# Side-chain swaps in a minibinder against integrase

The target is an integrase, possibly a single domain of the full protein, and the binder is an 89-residue minibinder.

Target sequence: MHAEVPTIPPVINVDAELDHWRRQHADGALPHNSFGSYVPWIKFACDSLITQPRASNAQRDEMFQTQYALQIMPRLSESQAREFVDRCWQHVYQTSPVRLQDAPRLRA

Starting binder sequence: NKKTLGQLTEEDWVRVMRRLIDYIAKKYGVPRSVAIRAARALRDAVSEMSGFGNRGLSKKESRELLRKLGLEEYFEELIEDYIRMIENA

Co-folded model of the target and the binder:
């Protein structure tokens, strides 16, 4: 779907993202794990877009790999975590006017 | 007294893992992205050896990841270096 993206976005709403994924989890849309297993990744996805809104795909991969490496006892496998983070990034992008694909390559 | 894996706080873990990443990047002259993946593999290998977690790579899978990164020949040395960093945290 090609939707118009506002030129000046509001601040990314972490609580709204948490509520969205809590509903998805309650509906059985996430692989079998407690909701608490997903919370750090929801927050990571939001924080990464807030702090690095123009990150390239390679920079986002490095940010993800760093966050995953820093967990002492990962509750999700790498593939589960990355797939979920990709979904989180996509959802935040769709609800936020931040233009991730247009910015990082031109501003690096 | 040397610390064990179970004695590290979350802050200790972040510090040790960041140190390991920096160490690998500097010692072997590899990009930080490579060092991050190698450090994660070492975390998983040592966690398996210690009976700690099941969500990461096995030791065999961790060695294979290092092979793909060009670092397999250093696998045992890096495990020892990482354990030493834990002990000295």
């Amino acid at each position: 779907m090609h939707a118009e993206v506002p030129t000046i976005p509001p601040v990314i709403n972490v609580d709204a993202e948490l509520d969205h994924w809590r509903r998805q989890h309650a509906d059985g849309a996430l692989p079998h794990n407690s909701f608490g297993s997903y919370v750090p990744w929801i927050k990571f996805a939001c924080d990464s877009l807030i702090t690095q809104p123009r990150a390239s795909n390679a920079q986002r991969d490095e940010m993800f790999q760093t966050q995953y490496a820093l967990q002492i006892m990962p509750r999700l496998s790498e593939s589960q975590a990355r797939e979920f983070v990709d979904r989180c990034w996509q959802h935040v992008y769709q609800t936020s006017p931040v233009r991730l694909q247009d910015a990082p390559r031109l501003r690096a | 007294n040397k610390k064990t894996l179970g004695q590290l706080t979350e802050e200790d873990w972040v510090r040790v893992m960041r140190r390991l990443i920096d160490y690998i990047a500097k010692k072997y002259g590899v990009p930080r992205s490579v060092a991050i993946r190698a450090a994660r593999a070492l975390r998983d290998a040592v966690s398996e050896m210690s009976g700690f977690g099941n969500r990461g790579l096995s030791k065999k899978e961790s060695r294979e990841l290092l092979r793909k990164l060009g670092l397999e020949e250093y696998f045992e040395e890096l495990i020892e270096d990482y354990i030493r960093m834990i002990e000295n945290a």

The site on the target combines the helical residues Glu62, Gln65, Thr66, Tyr68, Ala69, Leu70 and Glu78 with a loop made of Gln71, Ile72, Met73, Pro74, Arg75, Leu76 and Ser77. All structures and changes in binding are computed predictions, with no measurement to confirm them. Each candidate is built on and compared with the parent, the best design up to that point.

## Candidate 1: p.Arg18Pro and p.Arg55Glu

With p.Arg18Pro in the binder's first helix and p.Arg55Glu in a loop, predicted affinity is lower. Neither parent nor candidate can be placed reliably on the target, so contacts offer no explanation. Proline can disrupt a helix and glutamate reverses a charge, but their effects cannot be separated here.

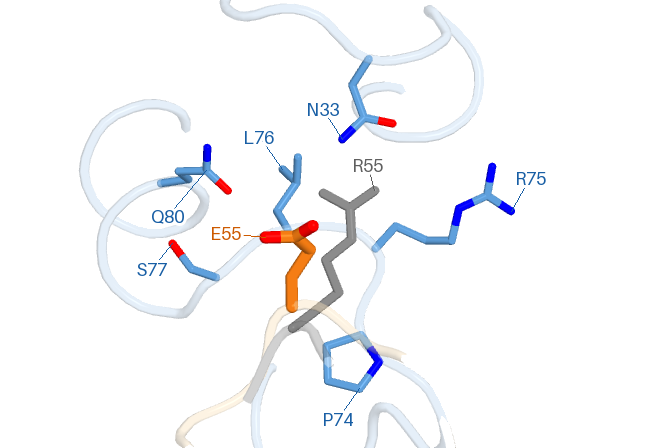
The p.Arg55Glu swap, with the old side chain in gray, the new one in orange and target residues, including Pro74, Arg75, Leu76 and Ser77, in blue. In every panel, a dashed line is a polar contact in that particular model; the text counts only contacts that most of the models share.

## Candidate 2: p.Met17Tyr

The swap p.Met17Tyr, in the first helix, weakens the modelled interaction. A rigid aromatic ring may be harder to accommodate than flexible methionine, although the binding geometry is too uncertain to show this.

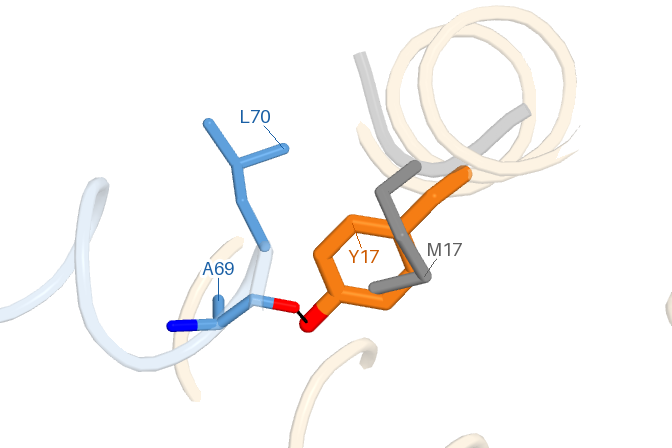
The p.Met17Tyr swap beside target Ala69 and Leu70.

## Candidate 3: p.Arg40Trp

After p.Arg40Trp in the second helix, the modelled interface deteriorates. The binder trades a flexible, positively charged side chain for a bulky ring system. Either the lost charge or the new shape could matter, and there are no dependable contacts to tell which.

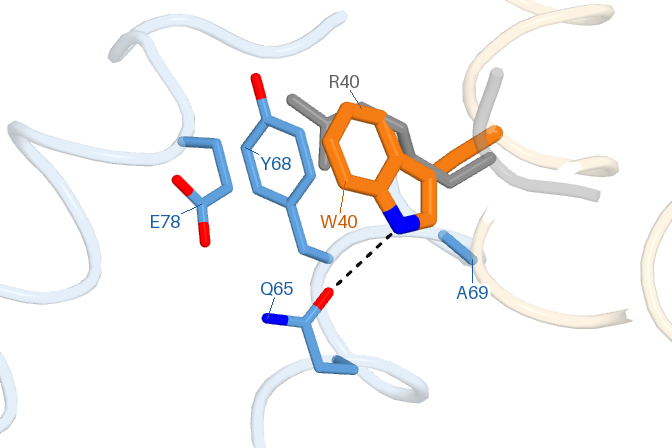
The p.Arg40Trp swap with target Gln65, Tyr68, Ala69 and Glu78.

## Candidate 4: p.Arg43Val and p.Arg55Glu

Pairing p.Arg43Val in the second helix with the loop swap p.Arg55Glu lowers predicted affinity. The binder becomes less positive and gains a branched residue that helices tend to disfavor. Its placement remains unresolved, so the cause is unknown.

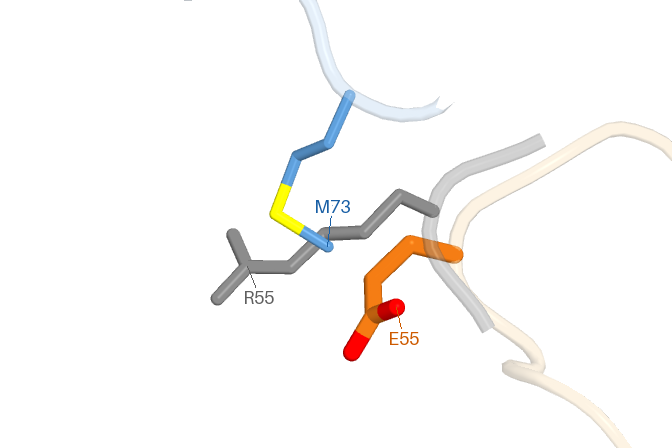
The p.Arg55Glu swap near target Met73, with the old binder superimposed on the new pose.

## Candidate 5: p.Arg37Lys and p.Arg43Phe

When the second helix takes p.Arg37Lys and p.Arg43Phe, the modelled interaction gets weaker. Lysine keeps the positive charge, whereas phenylalanine gives up both charge and side-chain hydrogen bonding. No trustworthy model of the complex links either change to the result, and the starting design remains the parent.

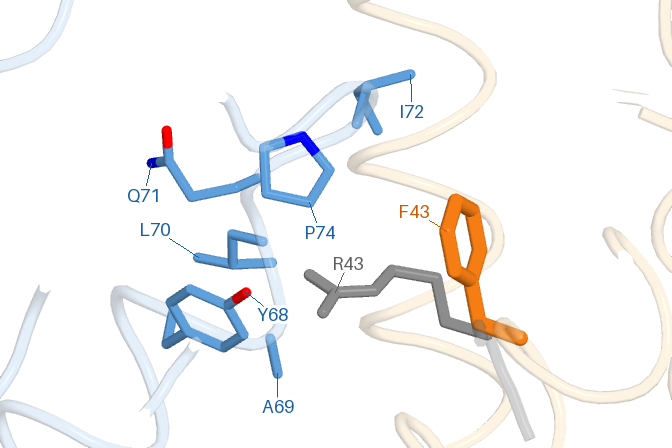
The p.Arg43Phe swap among target Tyr68, Ala69, Leu70, Gln71, Ile72 and Pro74.

## Candidate 6: p.Trp13His

With p.Trp13His in the first helix, predicted affinity is much higher. The binder, previously without a well-defined position, now settles onto the site. Its His13 rests against target Leu70 and Ile72 and forms a hydrogen bond to the backbone of target Gln71.

Histidine is smaller than tryptophan, and its ring nitrogens can donate or accept hydrogen bonds. It probably suits this spot because it can fit against nonpolar side chains while pairing with the backbone exposed where the target's helix ends. This candidate becomes the parent.

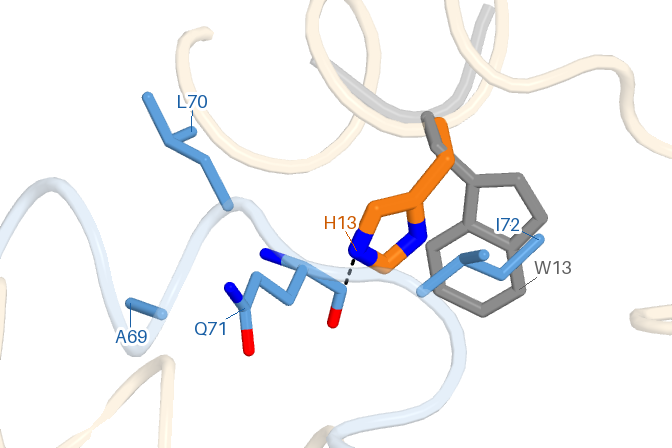
The p.Trp13His swap with target Ala69, Leu70, Gln71 and Ile72.

## Candidate 7: p.Ser47Ile

Introducing p.Ser47Ile into the second helix makes the modelled interface deteriorate. Binder Ser47 has no lasting contact with the target, while Ile47 lies against target Met73. That nonpolar pairing looks reasonable, so the contacts do not explain the decline. The parent keeps its serine.

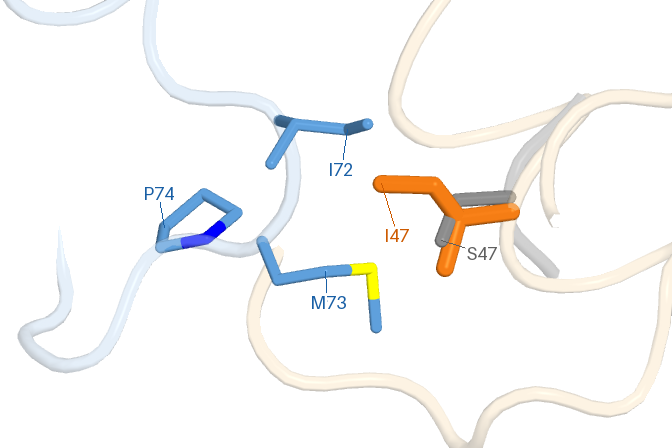
The p.Ser47Ile swap beside target Ile72, Met73 and Pro74.

## Candidate 8: p.His13Ile and p.Arg55Trp

Together, p.His13Ile and p.Arg55Trp make the modelled interaction much weaker. In the binder's first helix, Ile13 still meets target Ile72 but loses histidine's packing with Leu70 and its hydrogen bond to Gln71. In the binder's loop, Trp55 leans on target Pro74 and Arg75, where arginine only grazes Tyr68, Pro74 and Ser77.

Binder Leu5 and Arg43 also gain packing with target Ile72, as does binder Met17 with target Leu70. The added contact plausibly fails to replace the lost hydrogen bond, though neither swap is tested alone.

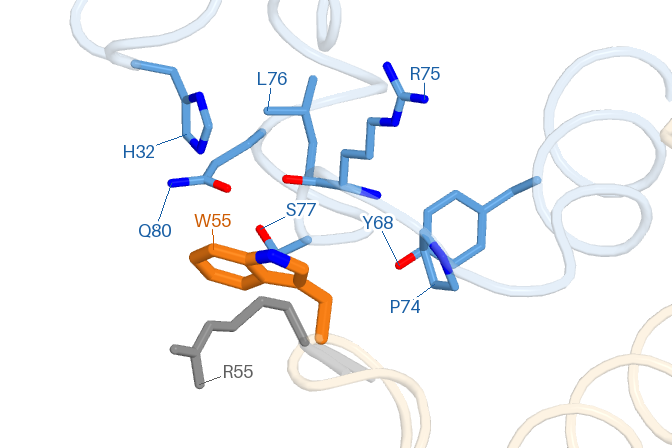
The p.Arg55Trp swap with target residues including Tyr68, Pro74, Arg75 and Ser77.

## Candidate 9: p.Arg40Leu

The second-helix swap p.Arg40Leu leaves predicted affinity far lower. Binder Arg40 lies along target Tyr68, Ala69 and Glu78 and forms a salt bridge with that glutamate. Leucine keeps the contacts with Tyr68 and Ala69, but it is shorter and uncharged, and the link to Glu78 disappears.

Binder Arg37 also loses a salt bridge to target Asp61, and binder Arg43 a hydrogen bond to the backbone of target Ala69. This suggests that Arg40 helps seat the whole helix, so that nonpolar packing alone is a poor substitute. The parent is unchanged.

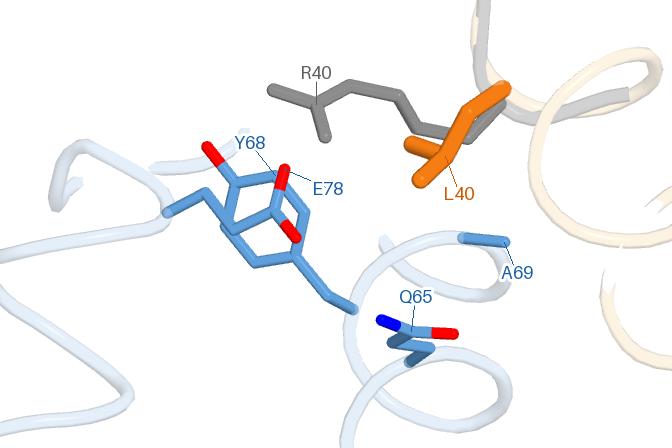
The p.Arg40Leu swap among target Gln65, Tyr68, Ala69 and Glu78.

## Candidate 10: p.Asn54Thr and p.Arg55Pro

With the adjacent loop swaps p.Asn54Thr and p.Arg55Pro, the modelled interface improves. Binder Thr54 keeps asparagine's contact with target Pro74 and adds target Met73. Where binder Arg55 merely skims the surface, Pro55 nestles against target Pro74, Arg75, Leu76 and Ser77.

Proline restricts the backbone and presents a compact nonpolar ring, which may help the two loops fit together. The credit belongs to the pair, however, and both swaps pass into the new parent.

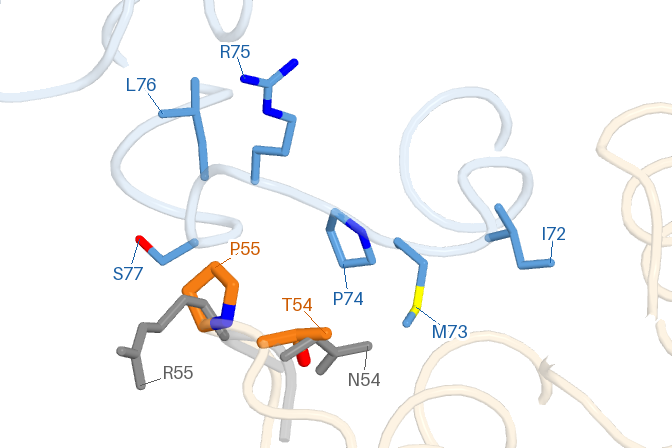
The p.Arg55Pro and p.Asn54Thr swaps alongside target Ile72 through Ser77.

## Candidate 11: p.Leu5Tyr

After p.Leu5Tyr, in the loop near the binder's amino terminus, predicted affinity is essentially unchanged. Leucine hardly reaches target Ile72, whereas the longer, hydroxyl-bearing tyrosine packs against it and hydrogen-bonds to its backbone. These contacts bring no clear benefit in this setting, and the parent retains Leu5.

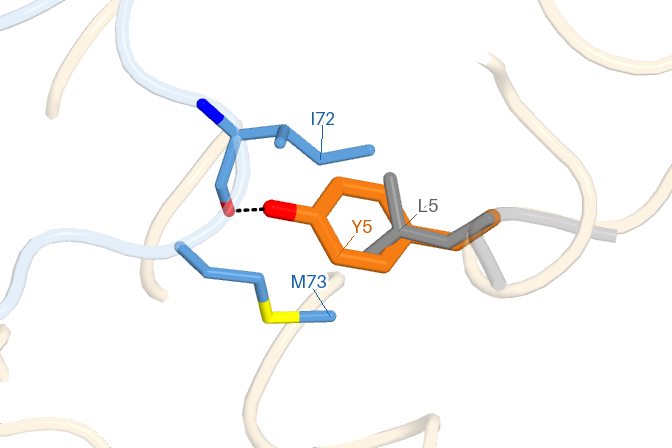
The p.Leu5Tyr swap near target Ile72 and Met73.

## Candidate 12: p.Ser33Ala and p.Ile36His

On combining p.Ser33Ala and p.Ile36His in the second helix, the modelled interface deteriorates sharply. In the parent, Ser33 just brushes target Glu62, while binder Ile36 sits against target Glu62, Gln65 and Thr66. The candidate has no reliable placement at all. A polar ring may be a poor replacement for isoleucine's aliphatic surface, but the alanine could also contribute.

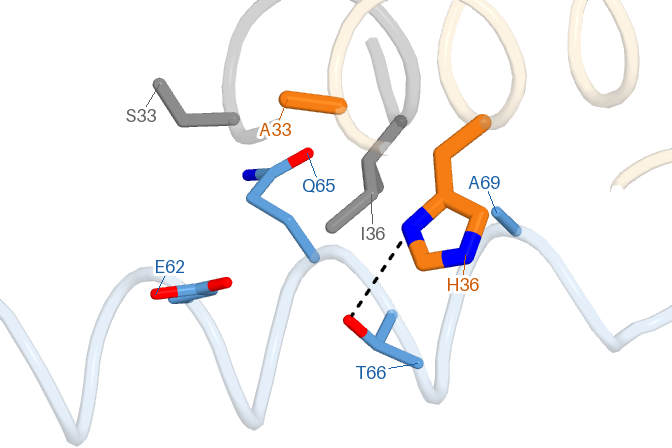
The p.Ile36His and p.Ser33Ala swaps with target Glu62, Gln65, Thr66 and Ala69.

## Candidate 13: p.Ser33Asn

With p.Ser33Asn alone, the modelled interaction stays about as strong. Asparagine, like serine, makes only glancing contact with target Glu62, and binder Arg43 loses its hydrogen bond to the backbone of target Ala69 at no evident cost. Binder position 33 seems peripheral, although tolerance of another polar residue does not prove tolerance of alanine. The swap is not carried forward.

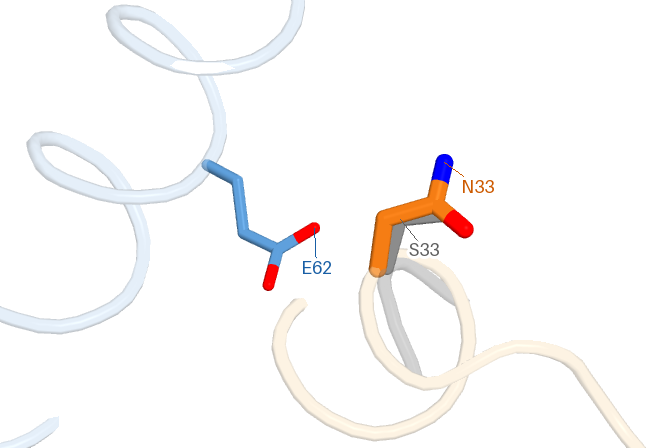
The p.Ser33Asn swap beside target Glu62.

## Candidate 14: p.His13Met and p.Pro55Tyr

The combination of p.His13Met and p.Pro55Tyr gives much lower predicted affinity. The parent's His13 contacts target Leu70, Gln71 and Ile72, hydrogen-bonding to the backbone of Gln71 and Ile72. Methionine retains only the packing with Ile72. In the binder's loop, Tyr55 covers the same target residues as proline, but its neighbor Thr54 loses contact with target Pro74.

Binder Met17 and Arg43 gain packing with target Leu70 and Ala69, respectively. As with isoleucine at position 13, the missing backbone hydrogen bonds are a likely cause, but position 55 again changes at the same time. Neither swap is kept.

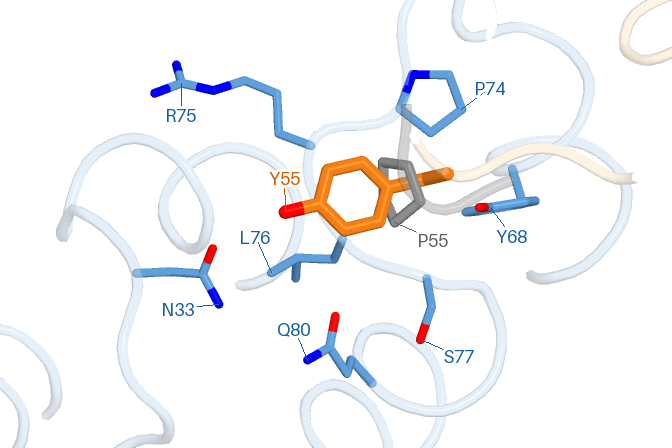
The p.Pro55Tyr swap with target residues including Pro74, Arg75, Leu76 and Ser77.

## Candidate 15: p.Leu5Tyr and p.Ser47Ile

When p.Leu5Tyr and p.Ser47Ile are made together, the modelled interaction gets stronger. The parent's Leu5 and Ser47 scarcely meet target Ile72. Binder Tyr5 now hydrogen-bonds to that residue's backbone and packs with both it and target Met73, which binder Ile47 also contacts. Elsewhere, binder Met17 gains contact with target Leu70, and binder Arg43 gives up its hydrogen bond to target Ala69.

Tyr5 alone is neutral on this parent, and Ile47 alone is unfavorable on an earlier one. The two may cooperate around the nonpolar side chain of target Met73, or Ile47 may depend on the swaps since made at binder positions 54 and 55. This candidate becomes the parent.

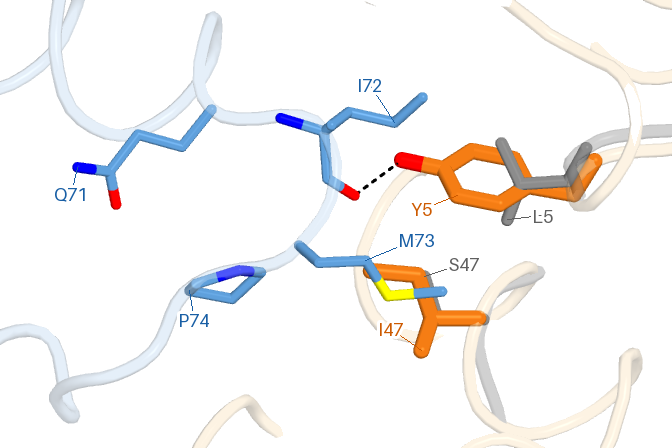
The p.Leu5Tyr and p.Ser47Ile swaps with target Gln71, Ile72, Met73 and Pro74.

## Candidate 16: p.Leu8Phe and p.Arg43Glu

With p.Leu8Phe in the amino-terminal loop and p.Arg43Glu in the second helix, the modelled interface deteriorates severely. Binder Leu8 has only marginal contact with target Ile72. Binder Arg43, by contrast, hydrogen-bonds to the backbone of target Tyr68 and Gln71 and lies against Tyr68 and Pro74.

The candidate's position on the target becomes uncertain. Glutamate is shorter than arginine and its carboxylate cannot donate hydrogen bonds, which may explain the loss, though crowding by phenylalanine is also possible. Both swaps are dropped.

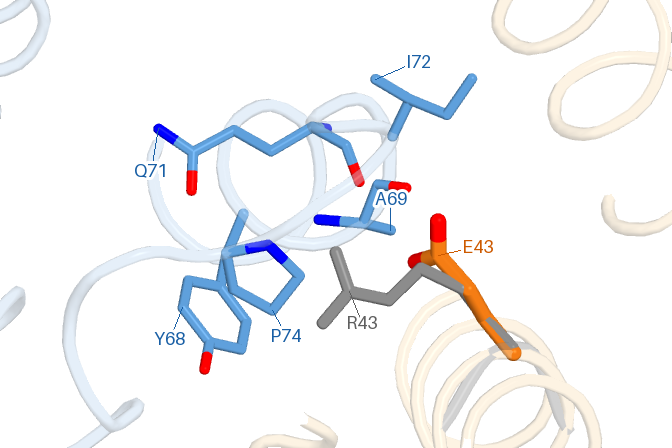
The p.Arg43Glu swap with target Tyr68, Ala69, Gln71, Ile72 and Pro74, shown with the candidate superimposed on the parent's pose.

## Candidate 17: p.Arg37Leu and p.Arg43Leu

The second-helix swaps p.Arg37Leu and p.Arg43Leu greatly weaken the modelled interaction. In the parent, Arg37 rests on target Gln65, and binder Arg43 bonds to the target's backbone. With leucines in their place, no convincing complex emerges. Leucine suits a helix, so the loss more likely reflects arginine's missing reach, charge or hydrogen bonding, at either position or both. The parent stands.

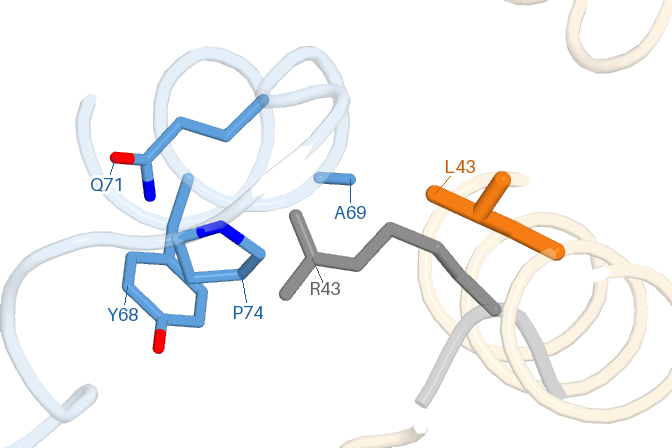
The p.Arg43Leu swap among target Tyr68, Ala69, Gln71 and Pro74.

## The resulting design

Candidate 15 is the best overall, carrying p.Leu5Tyr, p.Trp13His, p.Ser47Ile, p.Asn54Thr and p.Arg55Pro. Its predicted affinity is far higher than the starting design's, and its interface is modelled with confidence.

Final binder sequence: NKKTYGQLTEEDHVRVMRRLIDYIAKKYGVPRSVAIRAARALRDAVIEMSGFGTPGLSKKESRELLRKLGLEEYFEELIEDYIRMIENA

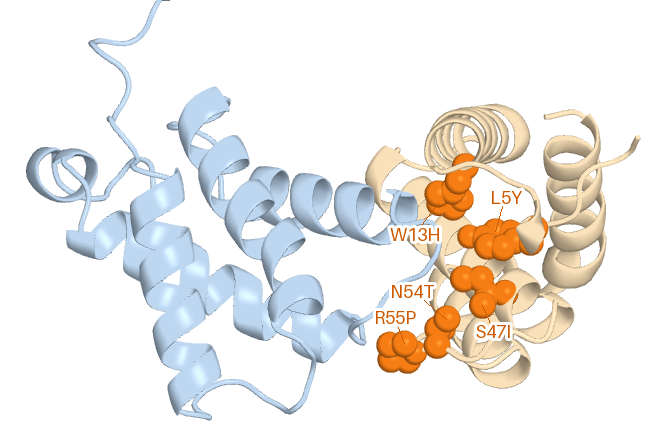
The whole final complex, with the target in pale blue, the binder in pale orange and side chains that differ from the start as orange spheres.

## What this target wants from a binder

The predictions favor hydrogen bonds to the target's backbone where its helix runs into the loop. Histidine at binder position 13 has the clearest support, and in the final model it bonds to target Ala69, Leu70 and Gln71. Long, positively charged arginines are favored at binder position 43, for the backbone of target Tyr68 and Gln71, and at position 40, for the salt bridge with target Glu78.

Around these polar contacts, the models favor close, largely nonpolar packing. Binder Val14, Met17 and Arg18 gather around target Leu70, while binder Ile36 and Arg37 meet the helix at target Gln65. Binder Tyr5, Ile47 and Phe52 surround target Met73, and binder Thr54 and Pro55 fit along the target's loop from Pro74. The evidence supports Tyr5 with Ile47, and Thr54 with Pro55, as pairs.

The predictions argue against tryptophan at binder position 13, tyrosine at 17, and leucine or tryptophan at 40. Replacing His13 with a nonpolar residue, or giving up Ile36 or Arg43, also looks unfavorable, although that evidence comes from combined swaps. Overall, they favor extra packing only when the hydrogen bonding of His13 and the salt bridge of Arg40 are preserved.